Client: The target is an Imm1 family immunity protein from Mesorhizobium.

Target sequence: MSHPNFIVRAVIDDWHGNLLSDEEVLVPSIEVISDLVGLLNADDRTIVSLFGRNGSSLTIGGGGDRYIVFVSTPDENLWNLTSERSETEKNIVLKIGGQEGDFSTRQIIDRTLAMYAIRSFFTDGTLQPADRWEKQT

Starting minibinder: MDIRERLRFILGILFMSVPPEDREEFKSLSKKALEELEKELEKDPEEASIVFQRKIQEFLRELRR

Backbone model:
């Protein structure tokens, strides 16, 4: 029997110039998580982190339908979600946590795929679609 | 949420933007930057955050060359 609340905590950043604050929601519903993702604007709201009861976490950053998604597992591995393979050579700059990151188009996830992955993680911490998650070393 | 924990996740995303050959250096810089931030947070949280952000930004800019 699955546990109804795999995600125990969600956090979103809130930048005021160079000062970071955050907002925390305990035991968020999927609707609340979706709303938090909707606040992301790659400017003063740039990252949502979701914490699972098993010690894993999913982090989504960006905004404007362009996101970077990764999961940290308890065994200290990082997994990033990739989009369909793109032939564009130009990296995409996103502001994440007050910093500009230069990401390949394969790392850029649209909201539809990001929310699909988030719903799977919300349910039981699974990484879906499995063939789009790449382990980082 | 503890600011250290928060910044670790931000650095995790930025790690994805670092070329594989430079990732060990980024990890080392990140660890040192977080230790320095922790020491300064009690004194001047705004200045500590500014110094931290500048250090990370400078490293990332050098990688883009």

Consultant: The structures and binding outcomes here are all predictions, with no affinity measurements behind them.

Client: The first candidate makes the binder swaps Gly12Asn/Gln57Gly. How does it fare?

Consultant: It is predicted to strengthen binding and becomes the best design so far. In helix 1, Gly12 only grazes target Phe70, whereas Asn12 rests against both Phe70 and Leu78. In helix 3, Gly57 gives up a backbone hydrogen bond to target Gln99. The added packing may outweigh that loss, but neither swap is tested alone.

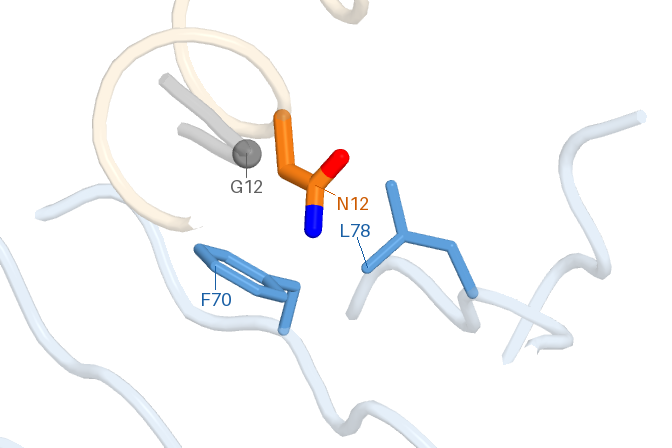
Gly12Asn beside target Phe70 and Leu78, with the old residue in gray, the new in orange and the target's in blue. In every panel, a dashed line is a polar contact in that particular model; a bond that most other predictions lack is treated as absent in the text.

Client: Building on that, what about Phe9Ile?

Consultant: This swap is predicted to strengthen binding, so it stays. The helix 1 phenylalanine lies against target Phe51, Ser57 and Phe70, while isoleucine only skims that area, and binder Glu5 gains contact with target Phe51. Perhaps a smaller hydrophobic group lets the helix settle more comfortably.

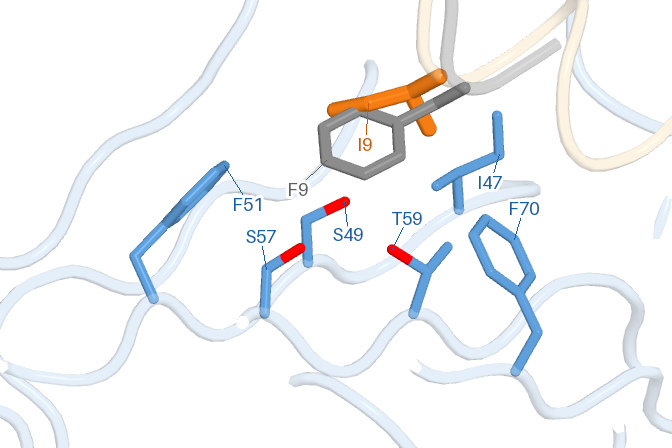
Phe9Ile among target Ile47, Ser49, Phe51, Ser57, Thr59 and Phe70.

Client: What does Arg6Gly do?

Consultant: It is predicted to weaken binding and is dropped. Arg6, in helix 1, leans on target Leu20 and forms a salt bridge with Asp22. Glycine has no side chain to do either, and its flexibility may also loosen the helix.

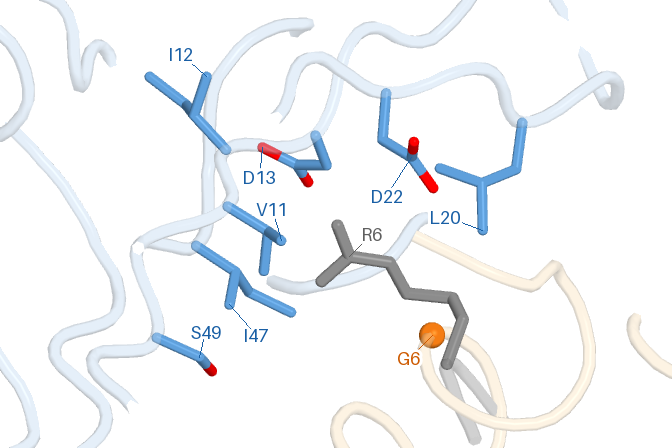
Arg6Gly near target Val11, Asp13, Leu20 and Asp22.

Client: And Glu5Tyr, next door?

Consultant: Tyrosine there is predicted to weaken binding, so Glu5 remains. Both residues touch target Phe51, but the swap trades a salt bridge with target Arg9 for a hydrogen bond to Ser57. An acidic side chain may be the better neighbor for that positive charge.

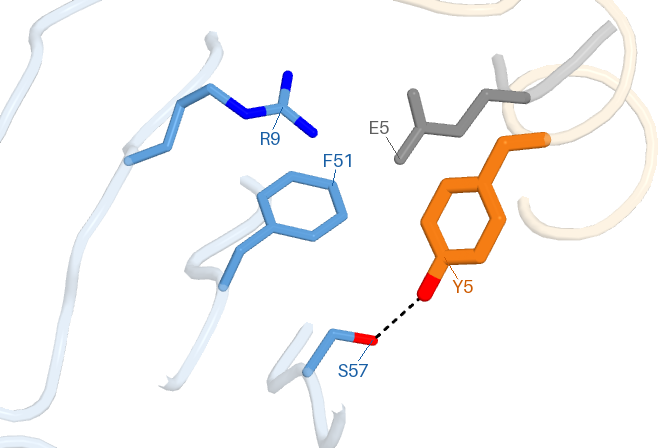
Glu5Tyr with target Arg9, Phe51 and Ser57.

Client: How does Ile13Trp/Phe15Leu compare with the best design so far?

Consultant: The pair is predicted to weaken binding and is set aside. Ile13 sits on target Phe70 and Ile96, and tryptophan spreads further across that hydrophobic patch, reaching Ile47, Ile68 and Phe103 among others. Further along helix 1, Phe15 lies against target Leu78 and Thr137, while leucine merely brushes Leu78. Crowding at 13 or lost packing at 15 could be responsible.

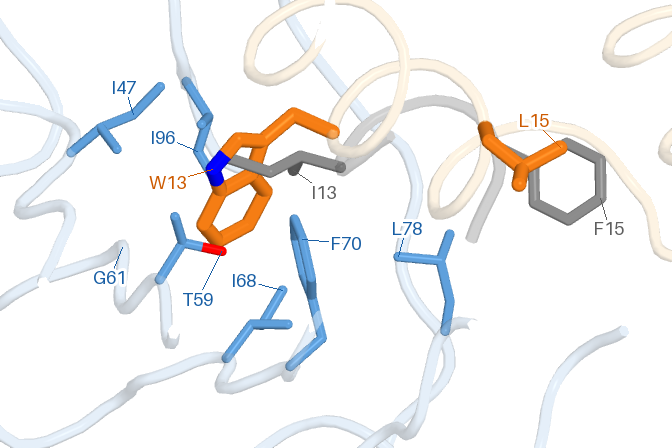
Ile13Trp/Phe15Leu amid target Ile47, Ile68, Phe70, Leu78 and Ile96.

Client: Over in helix 3, what comes of Glu46Tyr?

Consultant: Predicted binding is about the same, and Glu46 stays. The glutamate rests on target Leu19, whereas tyrosine hardly reaches target Asn18, which suggests that the original contact contributes little.

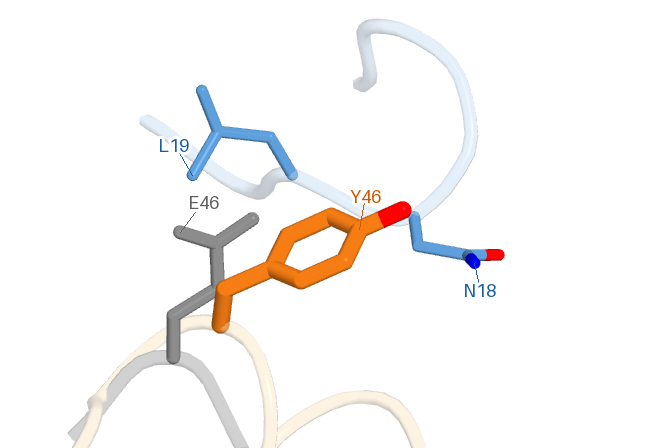
Glu46Tyr beside target Asn18 and Leu19.

Client: What about Arg6Phe?

Consultant: It is predicted to leave binding essentially unchanged and is not adopted. The ring keeps contact with target Leu20 and adds Asp13 and Ile47, but loses the salt bridge to Asp22. Set beside the glycine result, this suggests that packing can stand in for the charge pair.

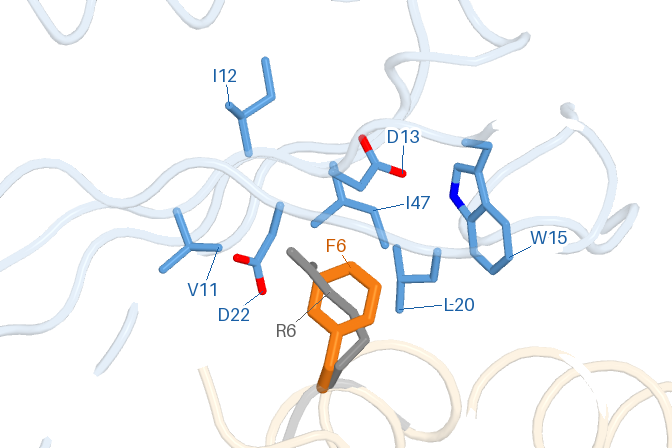
Arg6Phe near target Asp13, Leu20, Asp22 and Ile47.

Client: And Met16Leu, toward the end of helix 1?

Consultant: Leucine is predicted to strengthen binding and joins the best design so far. It keeps methionine's contacts with target Phe70, Asn80 and Gln136 and the backbone hydrogen bond to Gln107, while exchanging Ile68 for Leu78. Being less flexible, leucine may fill this spot at a smaller cost in lost motion.

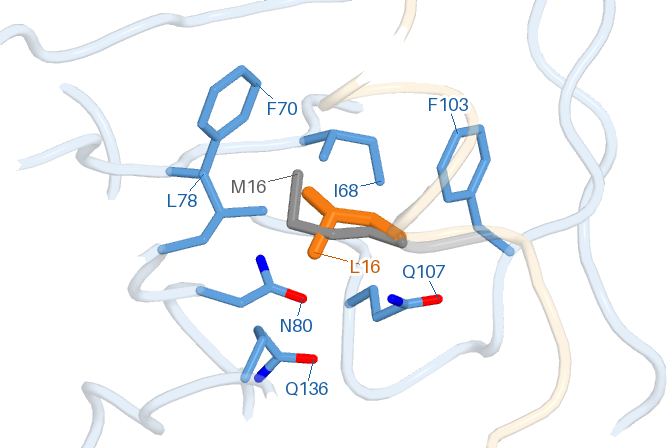
Met16Leu among target Ile68, Phe70, Leu78, Asn80, Gln107 and Gln136.

Client: What happens with Met1Ala/Ile13Gln?

Consultant: This candidate is predicted to weaken binding sharply and is discarded. Met1, at the binder's tip, lies on target Val11 and Phe51 and makes backbone hydrogen bonds to Asp22 and Glu24; alanine retains only a faint touch on Asp22. Gln13 still meets target Phe70 and Ile96, loses Ile47, and hydrogen bonds to the backbone of Ile96 and Gln99. Those bonds may not repay burying a polar amide in a greasy patch, though the losses at position 1 could matter too.

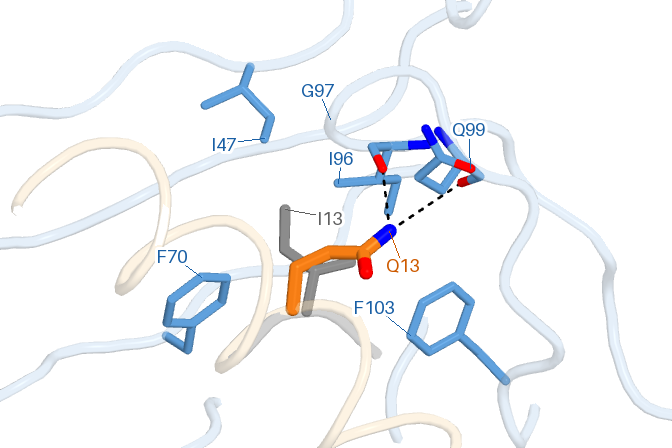
Ile13Gln with target Ile47, Phe70, Ile96 and Gln99.

Client: How about Gln53His, in helix 3?

Consultant: Binding is predicted to hold steady, so glutamine remains. Either residue hydrogen bonds to the backbone of target Asn18, and histidine's added contact with target Trp15 brings no evident benefit.

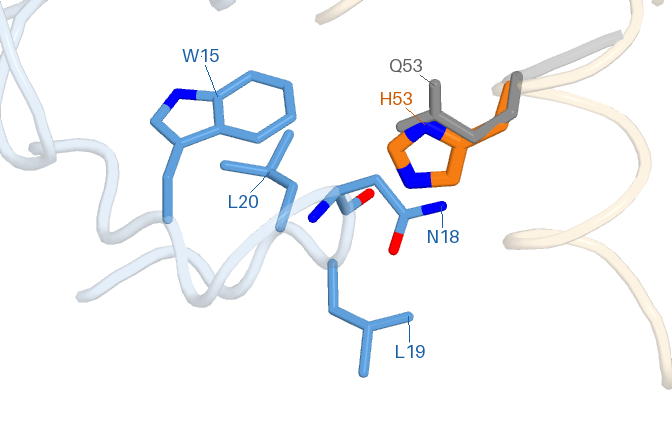
Gln53His beside target Trp15, Asn18, Leu19 and Leu20.

Client: And Glu5Asp/Ser49Lys?

Consultant: No real change in binding is predicted, and neither swap is kept. The shorter Asp5 loses the salt bridge to target Arg9, while Lys49, in the binder's helix 3, gives up a glancing contact with target Leu19. The bridge itself therefore seems dispensable, at least while position 5 stays acidic.

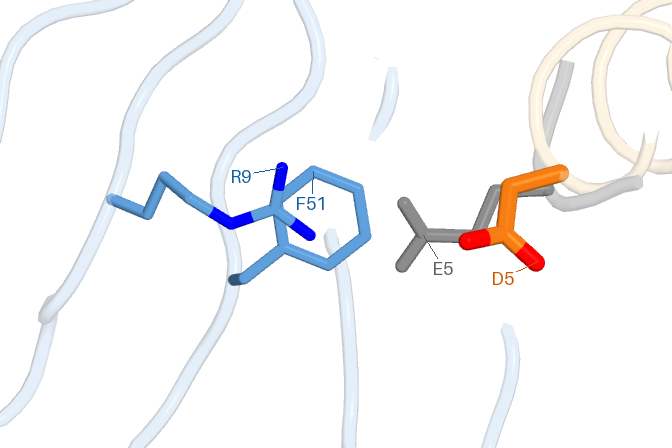
Glu5Asp with target Arg9 and Phe51.

Client: Where does Leu7Tyr/Lys32Glu land?

Consultant: It is predicted to strengthen binding, and both swaps carry forward. Leu7, in helix 1, has no lasting target contact, but tyrosine reaches target Leu20, and binder Ile10 gains contact with target Trp15. Position 32, in helix 2, is off the interface before and after. The ring offers the more visible explanation, but the charge reversal could also contribute.

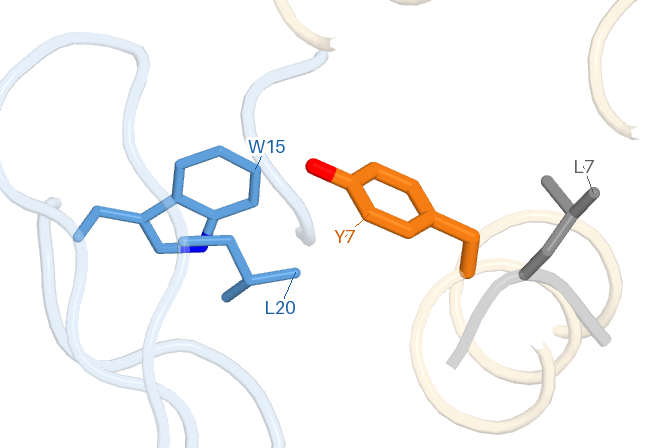
Leu7Tyr beside target Trp15 and Leu20.

Client: What is the outcome for Leu16His/Gln53His?

Consultant: Together they are predicted to weaken binding greatly, so both are dropped. His16 keeps target Phe70 and Asn80, adds a hydrogen bond to the latter, and trades Gln136 for Phe103. His53 gains target Trp15 and Asn18 but loses a hydrogen bond to the Gly97 backbone. Since Gln53His alone is neutral earlier, suspicion falls on a polar ring at the partly hydrophobic site around 16. Gln53 has different partners by now, however, so that inference is uncertain.

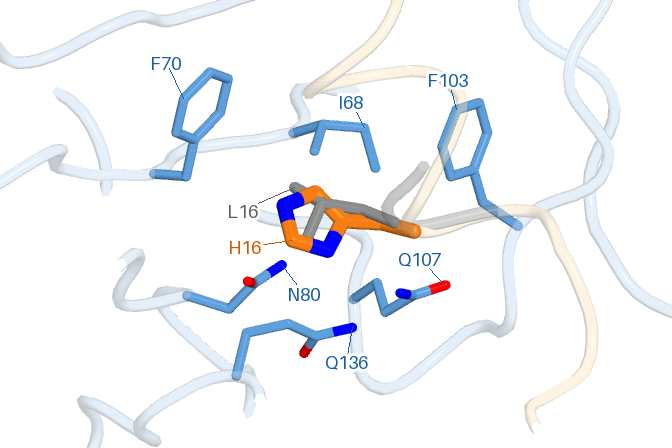
Leu16His among target Phe70, Asn80, Phe103, Gln107 and Gln136.

Client: What about Glu5Arg/Phe15Ile?

Consultant: That combination is predicted to weaken binding and is not retained. Glu5 has no stable partner in the current model; arginine touches target Phe51 but puts a positive charge near target Arg9. Ile15 loses phenylalanine's contact with target Thr137. Repulsion and lost packing are both plausible causes.

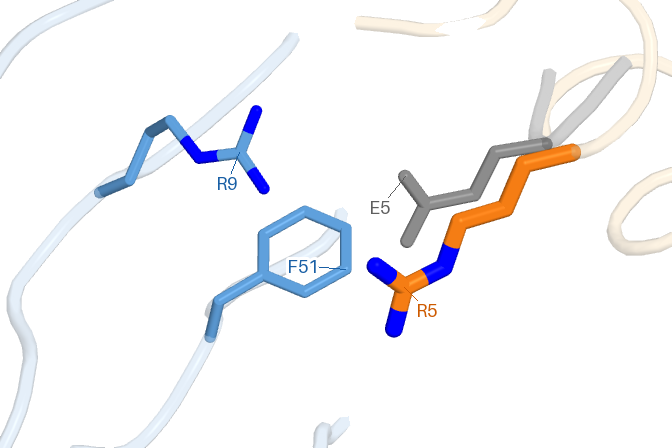
Glu5Arg near target Arg9 and Phe51.

Client: And Glu46Gly/Arg64Lys, both in helix 3?

Consultant: They are predicted to weaken binding, leaving the best design so far as it is. Arg64 hydrogen bonds to the backbone of target Glu100 and lies against Asp102, while lysine replaces these with a salt bridge to Glu100. Position 46 only skims the target either way. Arginine's broad end group may fit better, or glycine may destabilize the helix.

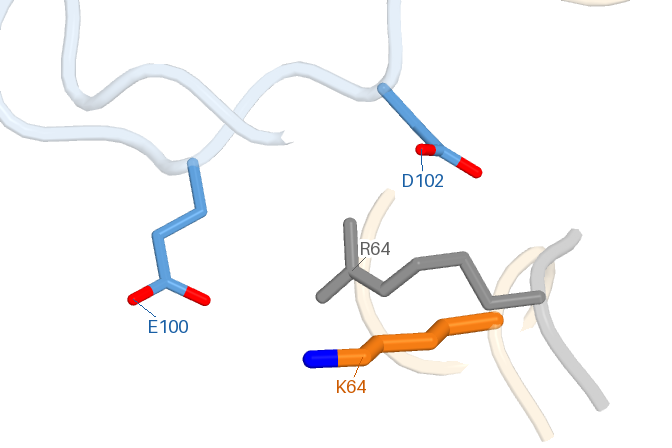
Arg64Lys with target Glu100 and Asp102.

Client: How does Arg6Leu/Val51Arg do?

Consultant: This candidate is predicted to strengthen binding and becomes the best design so far. Leu6 gives up the salt bridge to target Asp22 and nestles against Asp13 and Leu20. Binder Ile3 takes over contact with target Ser21 and Asp22, and binder Ile10 gains target Ile47. Binder position 51, in helix 3, has no steady target contact with either residue. Helix 1 may be seated better, but leucine cannot take sole credit.

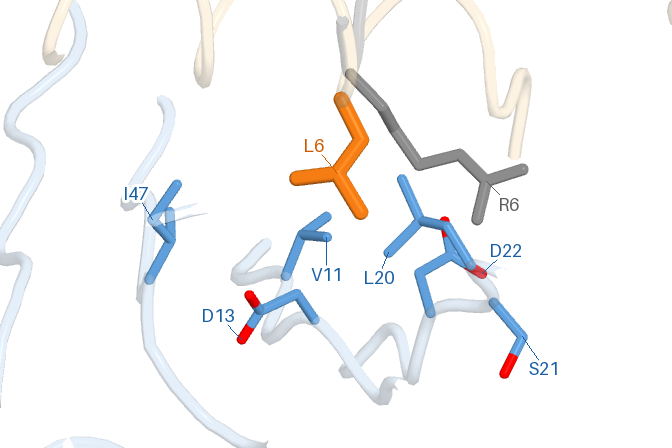
Arg6Leu near target Asp13, Leu20, Ser21 and Asp22.

Client: What does Pro45Lys do at the start of helix 3?

Consultant: It makes little difference to predicted binding, so proline stays. Pro45 rests on target Leu19, which lysine only grazes. New contacts from binder Gln53 to target Trp15 and the Gly98 backbone may compensate.

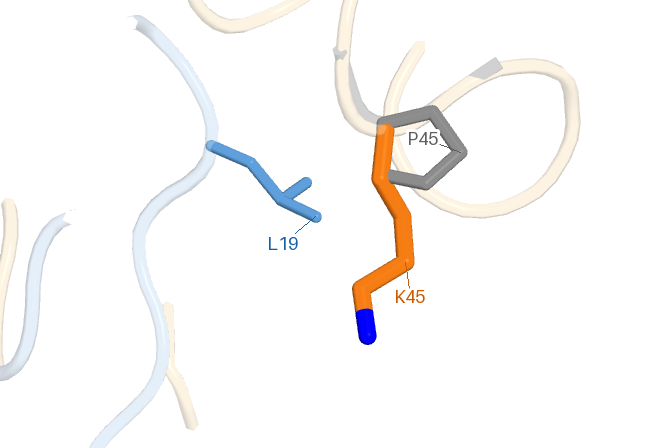
Pro45Lys beside target Leu19.

Client: And Asn12Gly/Leu16Phe?

Consultant: The two are predicted to weaken binding, and neither is kept. Gly12 surrenders most of asparagine's contact with target Phe70 and Leu78. Phe16 adds target Leu78 and Phe103 but leaves Gln136, which also loses its hydrogen bond from binder Arg23. Either the gap at 12 or the bulk at 16 might explain it.

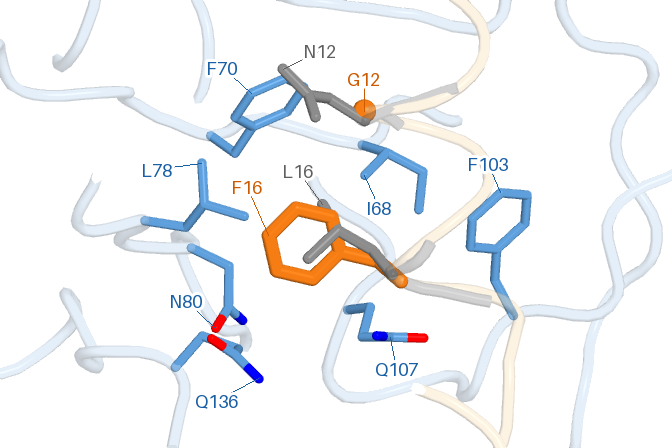
Asn12Gly/Leu16Phe among target Phe70, Leu78, Asn80, Phe103 and Gln136.

Client: What about Ile3Trp/Ile9Phe?

Consultant: These helix 1 swaps are predicted to weaken binding, so both isoleucines remain. Ile3 lies along target Leu20, Ser21 and Asp22, whereas tryptophan finds no steady partner. Phe9 exchanges target Thr59 for Ser49, Phe51, Ser57 and Phe70. The result agrees with the earlier preference for isoleucine at 9, although the loss at 3 may share the blame.

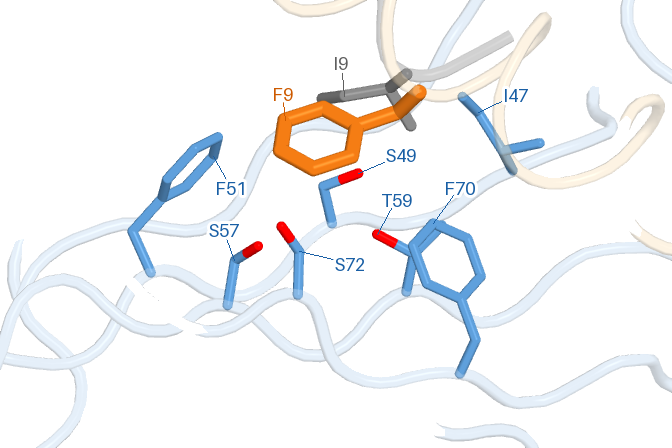
Ile9Phe with target Ser49, Phe51, Ser57, Thr59 and Phe70.

Client: Which design is best overall?

Consultant: The one carrying Arg6Leu/Leu7Tyr/Phe9Ile/Gly12Asn/Met16Leu/Lys32Glu/Val51Arg/Gln57Gly. Together these swaps are predicted to strengthen binding greatly over the start, and the interface is modelled with confidence.

Final sequence: MDIRELYRIILNILFLSVPPEDREEFKSLSKEALEELEKELEKDPEEASIRFQRKIGEFLRELRR

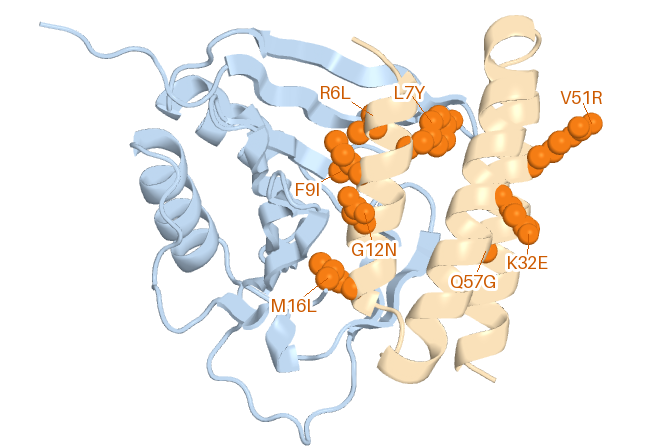
The final complex, with the target pale blue, the binder pale orange and side chains that differ from the start as orange spheres.

Client: So what does this target want from a binder?

Consultant: The predictions favor a first helix lined with medium-sized aliphatic side chains. Ile13 meets target Ile68, Phe70 and Ile96; Leu16 meets target Phe70 and Asn80, with its backbone bonded to Gln107; and Ile9 and Ile10 cover target Thr59 and Ile47. Binder Ile3, Leu6 and Tyr7 gather around target Leu20, while binder Asn12 and Phe15 flank target Leu78 and binder Met1 reaches target Val11.

Helix 3 adds polar support, with Gln53 hydrogen bonding to target Gly97 and Gln99, and Arg64 to the backbone of target Glu100. Binder positions 45 and 49 seem more forgiving. Near target Arg9, the predictions favor an acidic residue at binder position 5.

They disfavor glycine at 6, tyrosine at 5 and phenylalanine at 9. Less certainly, because the swaps come in pairs, they also argue against a positive charge at 5, smaller side chains at 15, and polar or bulky aromatic residues at 13 and 16. On this surface, a side chain that fits appears to count for more than one that simply touches more of the target.